Designing a minibinder against sporulation protein YabP

The target is sporulation protein YabP from Eubacteriales.

Target sequence: MNDTNNRVPVKLNGQDVNIQNREKIKVTGVNDIIGFDETFVDIETELGKMLIRGEGLKIARLSLEQHELVINGYVYSCEYEDTNKNKKGIVGRIFR

Starting binder sequence: SLRERARAALEEAAADARVDPALFEPGVIERRVDAAARAYFSSPGERRDAVLRDGRRVMGFFRGGRVSLLVERDGEFRAYSARLPN

All structures and outcomes here are computed predictions, and none has been checked by experiment.

1. The starting binder, our first working design, has no reliable placement on the target, so its contacts are unknown. What happens with L2F in its first helix and E76D in its fourth strand?

Result. The ranking is essentially unchanged and the placement stays uncertain. Neither change is kept.

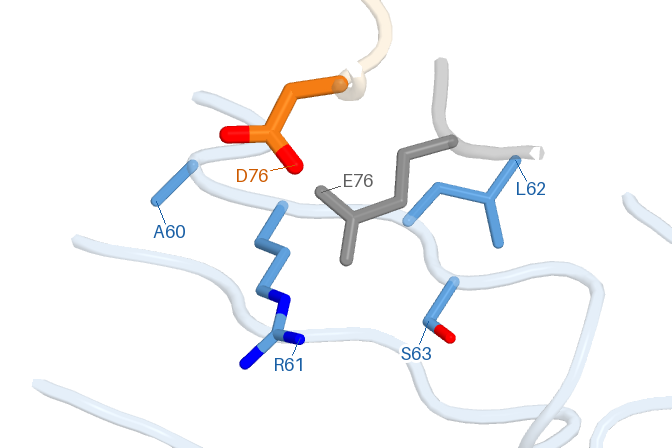
E76D beside target Ala60, Arg61, Leu62 and Ser63, with the old side chain gray, the new one orange and target residues blue. Throughout, dashed lines are the polar contacts of just the one model drawn; the discussion ignores those that don't recur across predictions.

2. How does the starting binder respond to R57N in strand 2 and F77W in strand 4, which remove a charge and enlarge a ring?

Result. The variant ranks lower and is dropped. There is still no dependable interface from which to read a cause.

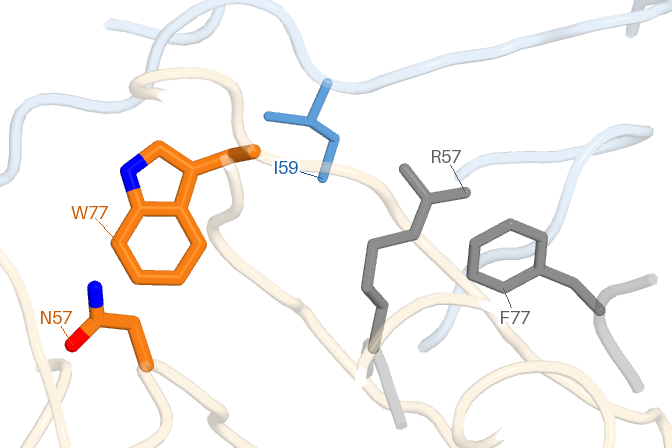
F77W and R57N, shown with target Ile59.

3. What if strand 2 instead takes R57V and F61M, a branched hydrophobic residue and a flexible one?

Result. The calculation disfavors this pair. Its placement is too uncertain to say why, and the starting binder remains the working design.

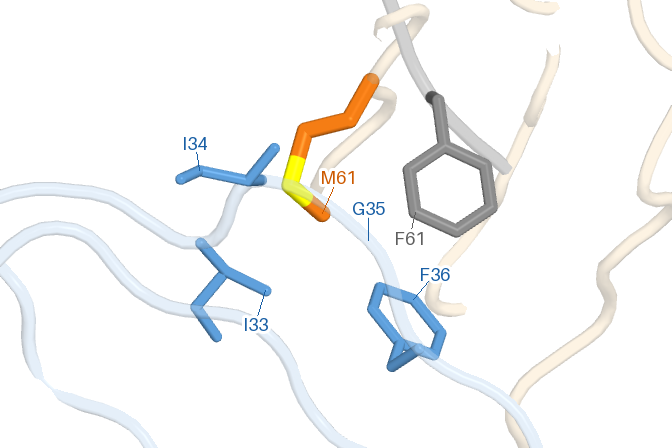
F61M beside target Ile33, Ile34, Gly35 and Phe36.

4. Binder Arg66 in strand 3 and Ala79 in strand 4 likewise have no assignable partners. What do R66Y and A79Q do?

Result. The pair is predicted to strengthen binding and becomes the working design, now with a defined placement. Gln79 rests against target Phe36, Lys58 and Ile59 and hydrogen-bonds to the Ile59 backbone, while Tyr66 makes no consistent contact. The glutamine amide plausibly anchors the binder to a target strand, though the two changes are not tested separately.

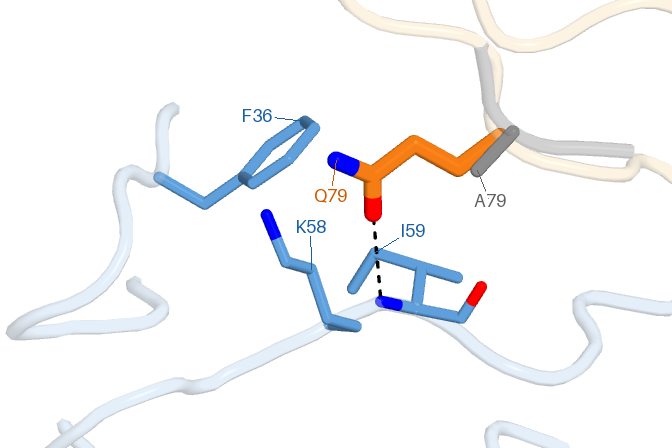
A79Q beside target Phe36, Lys58 and Ile59.

5. Binder Ser68 in strand 3 lies against target Phe36, and binder Arg78 in strand 4 grazes target Ala60. What follows from S68V with R78E?

Result. The modelled interface deteriorates, and both changes are discarded. The placement becomes uncertain, perhaps through added bulk beside the target ring, the charge reversal, or both.

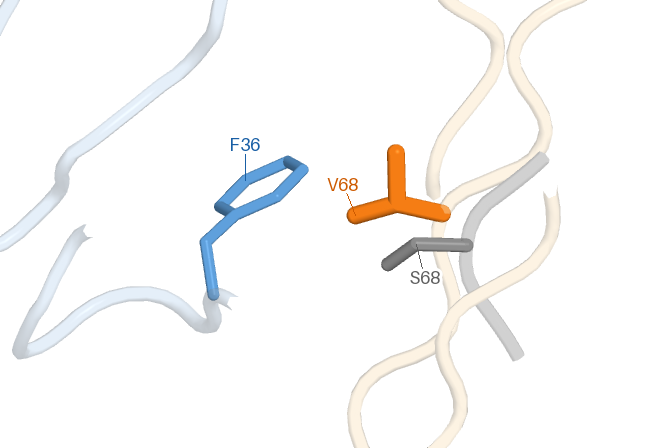
S68V beside target Phe36.

6. Binder Met59 in strand 2 only brushes target Asp32 and Leu62. What is the effect of M59S?

Result. It is predicted to weaken binding greatly, so Met59 stays. With serine the binder has no reliable placement. Such light contacts hardly explain the loss, but methionine may support neighboring side chains on the binding face.

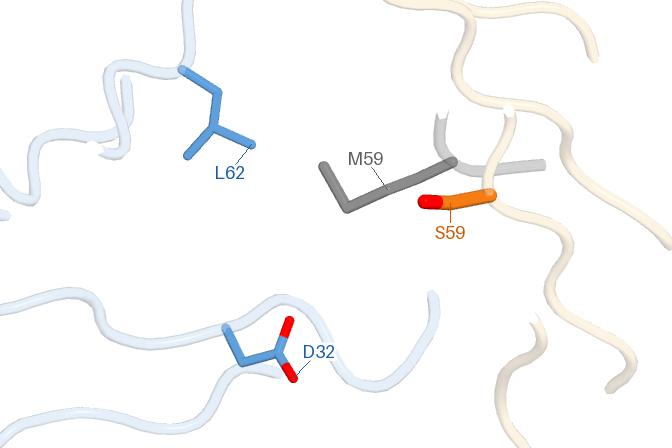
M59S beside target Asp32 and Leu62.

7. Binder Arg47 in strand 1 forms a salt bridge with target Asp32 and a hydrogen bond to the target Ile33 backbone. Binder Gln79 meets target Phe36, Lys58 and Ile59. How do R47N and Q79Y fare?

Result. The variant ranks far lower and is dropped, with its placement unresolved. Asparagine lacks arginine's charge and reach, and tyrosine lacks glutamine's amide, so either change could remove a polar anchor.

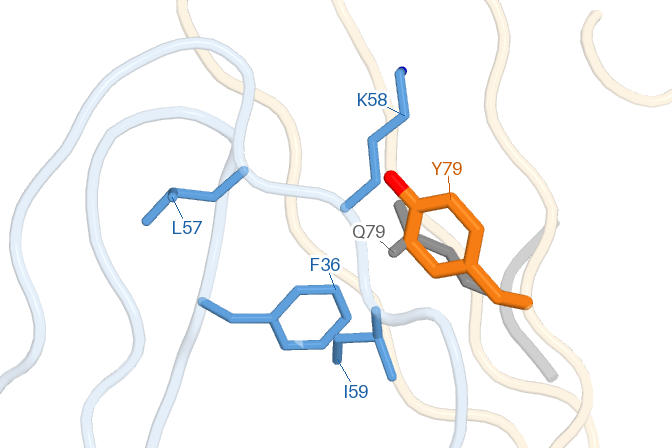
Q79Y beside target Phe36, Leu57, Lys58 and Ile59.

8. Neither Asp16 in the binder's first helix nor its Tyr66 touches the target consistently. What comes of D16E with Y66L?

Result. The modelled interface improves, and both changes enter the working design. Glu16 finds no steady partner, while Leu66 grazes target Glu38. This faint contact does not establish which change helps.

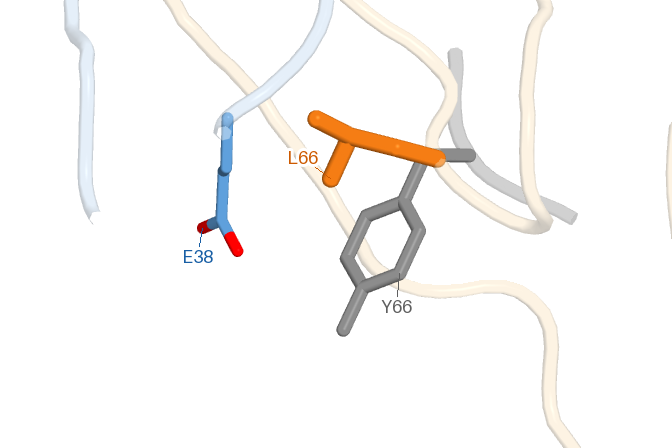
Y66L beside target Glu38.

9. Binder Arg18 sits in a loop, without lasting target contact. What does R18G do?

Result. It is predicted to improve binding greatly and joins the working design. Gly18 has no steady contact either, but binder Leu66 now nestles against target Asp37, and binder Glu76 stops packing against target Arg61, though the two form a salt bridge. Glycine's backbone freedom may let the loop relax and shift the binding face indirectly.

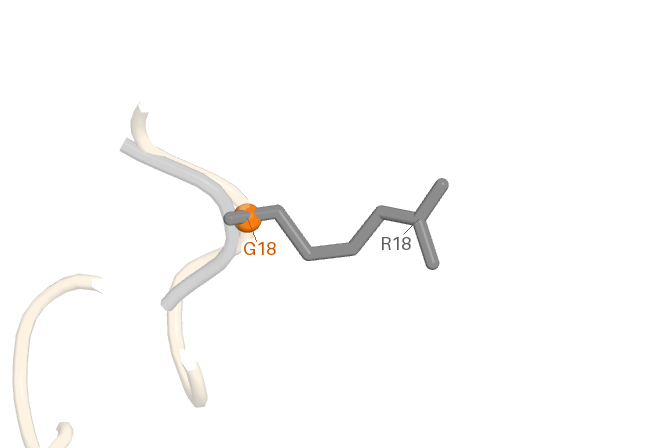
R18G, with no target residue near enough to draw.

10. With binder Leu66 against target Asp37 and binder Gln79 bonded to the target Ile59 backbone, what happens under L66G and Q79Y?

Result. The calculation strongly disfavors the pair, which is not kept. No reliable placement survives. Glycine may loosen the strand, and tyrosine probably forfeits the hydrogen bond.

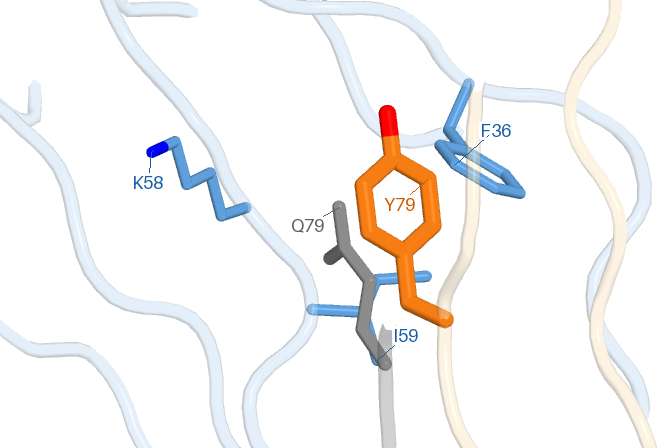
Q79Y beside target Phe36, Lys58 and Ile59.

11. Binder Ala14 in helix 1 has no regular target partner, whereas Leu66 has target Asp37. How does A14L with L66Q compare?

Result. It ranks about level, leaving the working design unchanged. Leu14 makes no steady contact, and Gln66 skims target Asp37 and Glu38. Position 66 apparently need not be hydrophobic.

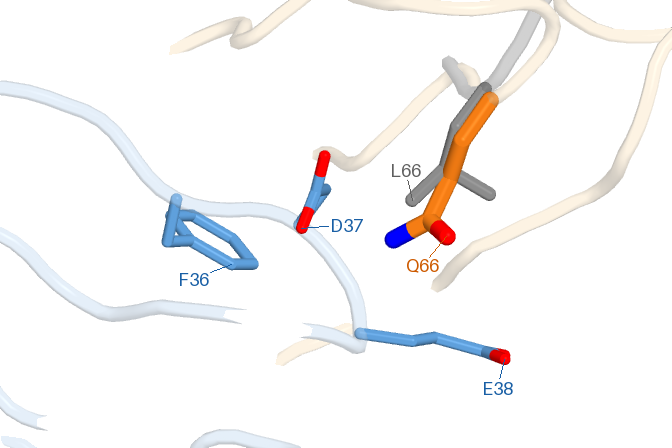
L66Q beside target Phe36, Asp37 and Glu38.

12. Binder Arg78 now lightly touches target Ala60 and Arg61. What is expected of R78K, which preserves the charge?

Result. Predicted binding weakens sharply, so arginine stays. Lys78 brushes only target Ala60, and binder Glu76 again packs against target Arg61. Charge alone seems insufficient. Arginine's shape may help position the strand, although these small contact shifts leave the size of the loss unexplained.

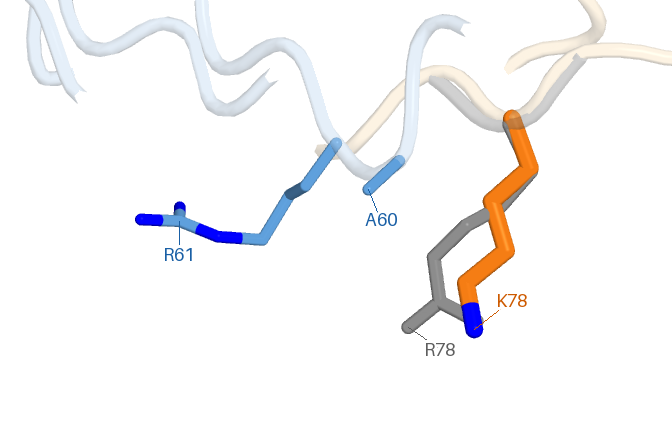
R78K beside target Ala60 and Arg61.

13. Binder Ser68 and Gln79 both lie against target Phe36. What if S68M and Q79Y enlarge them?

Result. The modelled interface deteriorates severely, and the variant is set aside. Both new residues reach target Phe36, but Tyr79 lacks the contact with target Lys58 and the hydrogen bond to target Ile59. Binder Leu66 leaves target Asp37, and binder Arg83 loses its salt bridge to target Glu38, suggesting that the bulk displaces the sheet.

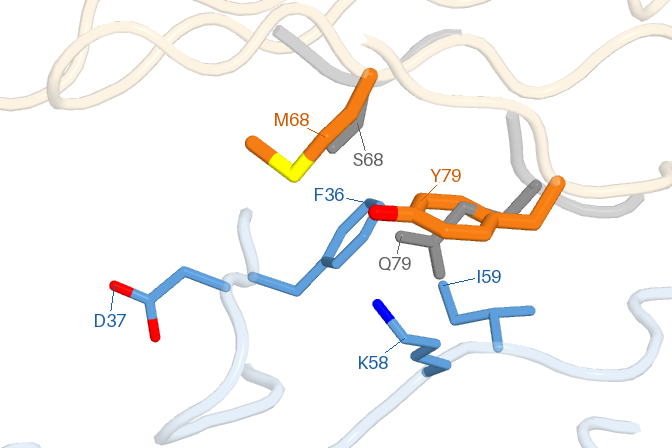
Q79Y and S68M beside target Phe36, Asp37, Lys58 and Ile59.

14. Binder Phe61 covers target Ile33, Gly35 and Phe36, while binder Glu76 pairs with target Arg61. What do F61Y and E76D bring?

Result. They are predicted to impair binding greatly and are dropped. Asp76 keeps the salt bridge and packs against target Arg61. Tyr61 trades target Ile33 for Ile34 and Phe40, retaining Gly35 and Phe36. Its hydroxyl may suit this nonpolar patch poorly, but the shorter acid could also contribute.

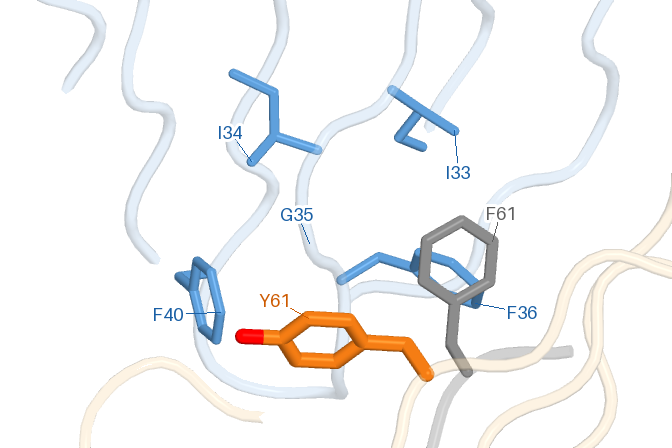
F61Y beside target Ile33, Ile34, Gly35, Phe36 and Phe40.

15. Binder Leu66 adjoins target Asp37, and binder Gln79 bonds to target Ile59. Where does L66R with Q79L rank?

Result. It ranks lower and is not adopted. Arg66 gains a salt bridge to target Glu38. Leu79 touches target Phe36 and Ile59, but its side chain cannot hydrogen-bond, and binder Leu70 loses contact with target Phe36. These losses probably outweigh the new charge pair.

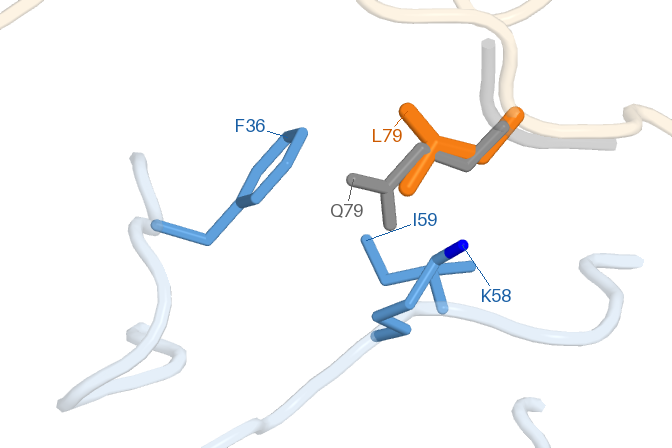
Q79L beside target Phe36, Lys58 and Ile59.

16. Binder Arg47 and Gln79 hold the target backbone at Ile33 and Ile59, respectively. What follows from R47P with Q79W?

Result. The pair is heavily disfavored by the calculation and discarded. The binder cannot be placed reliably. Proline may disrupt strand 1 as well as remove a charge, and tryptophan may be too large for glutamine's site.

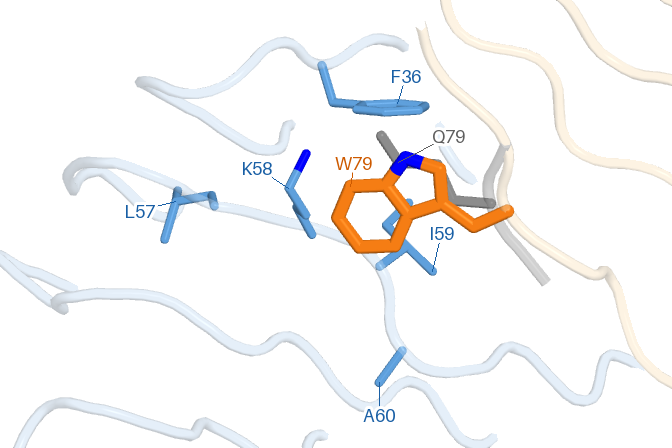
Q79W beside target Phe36, Leu57, Lys58, Ile59 and Ala60.

17. Binder Gly75, in a loop, grazes target Leu62 and Ser63. Binder Phe77 lies against target Leu62 and Leu64, and its backbone hydrogen-bonds to that of Leu62. How do G75M and F77V fare?

Result. The variant ranks far lower, so the working design stands. The placement is again uncertain. Valine may cover the leucines poorly, or the loop may need glycine's flexibility.

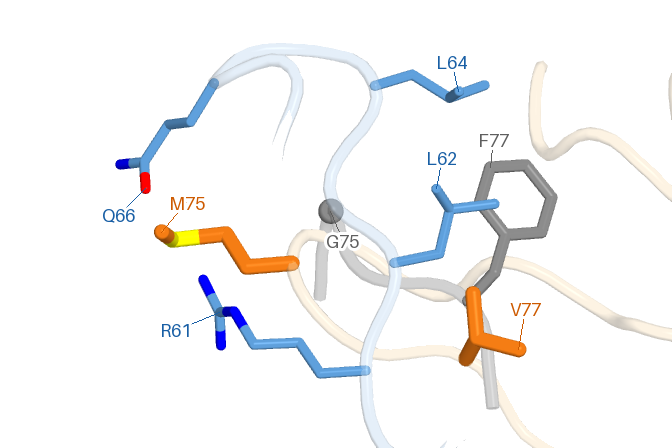
F77V and G75M beside target Arg61, Leu62, Leu64 and Gln66.

The best design overall is variant 9, which carries D16E, R18G, R66L and A79Q and ranks far above the start.

Final binder sequence: SLRERARAALEEAAAEAGVDPALFEPGVIERRVDAAARAYFSSPGERRDAVLRDGRRVMGFFRGGLVSLLVERDGEFRQYSARLPN

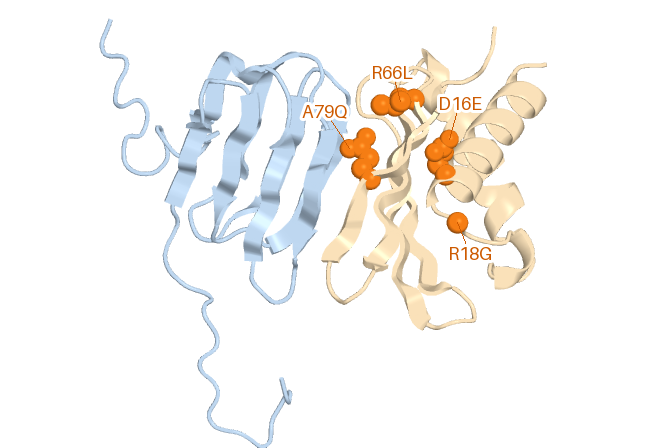
The final complex, with the target pale blue, the binder pale orange and side chains that differ from the start as orange spheres.

The predictions favor a binder sheet that covers the target's hydrophobic strand residues and hydrogen-bonds to their backbone. In the confidently modelled final interface, binder Phe61, Ser68, Leu70 and Gln79 surround target Phe36, while binder Phe77 covers target Leu62 and Leu64. Binder Arg47, Gln79 and Phe77 bond to the target backbone at Ile33, Ile59 and Leu62, respectively. This suggests phenyl rings at 61 and 77, a small residue at 68, a hydrophobic one at 70 and an amide at 79, though the evidence comes from contacts and paired changes.

Around this center, binder Arg47, Arg63 and Arg83 pair with target Asp32, Asp37 and Glu38, and binder Glu76 with target Arg61. Binder Glu72 lies near target Glu65, a possible repulsion left untested.

Single changes favor Gly18, Met59 and Arg78 in the binder despite little or no direct contact, whereas position 66 appears to accept leucine or glutamine. The calculations argue against replacing Gln79 with aromatic or purely hydrophobic residues, giving up Arg47, or assuming that a conservative change at a lightly touching position is harmless.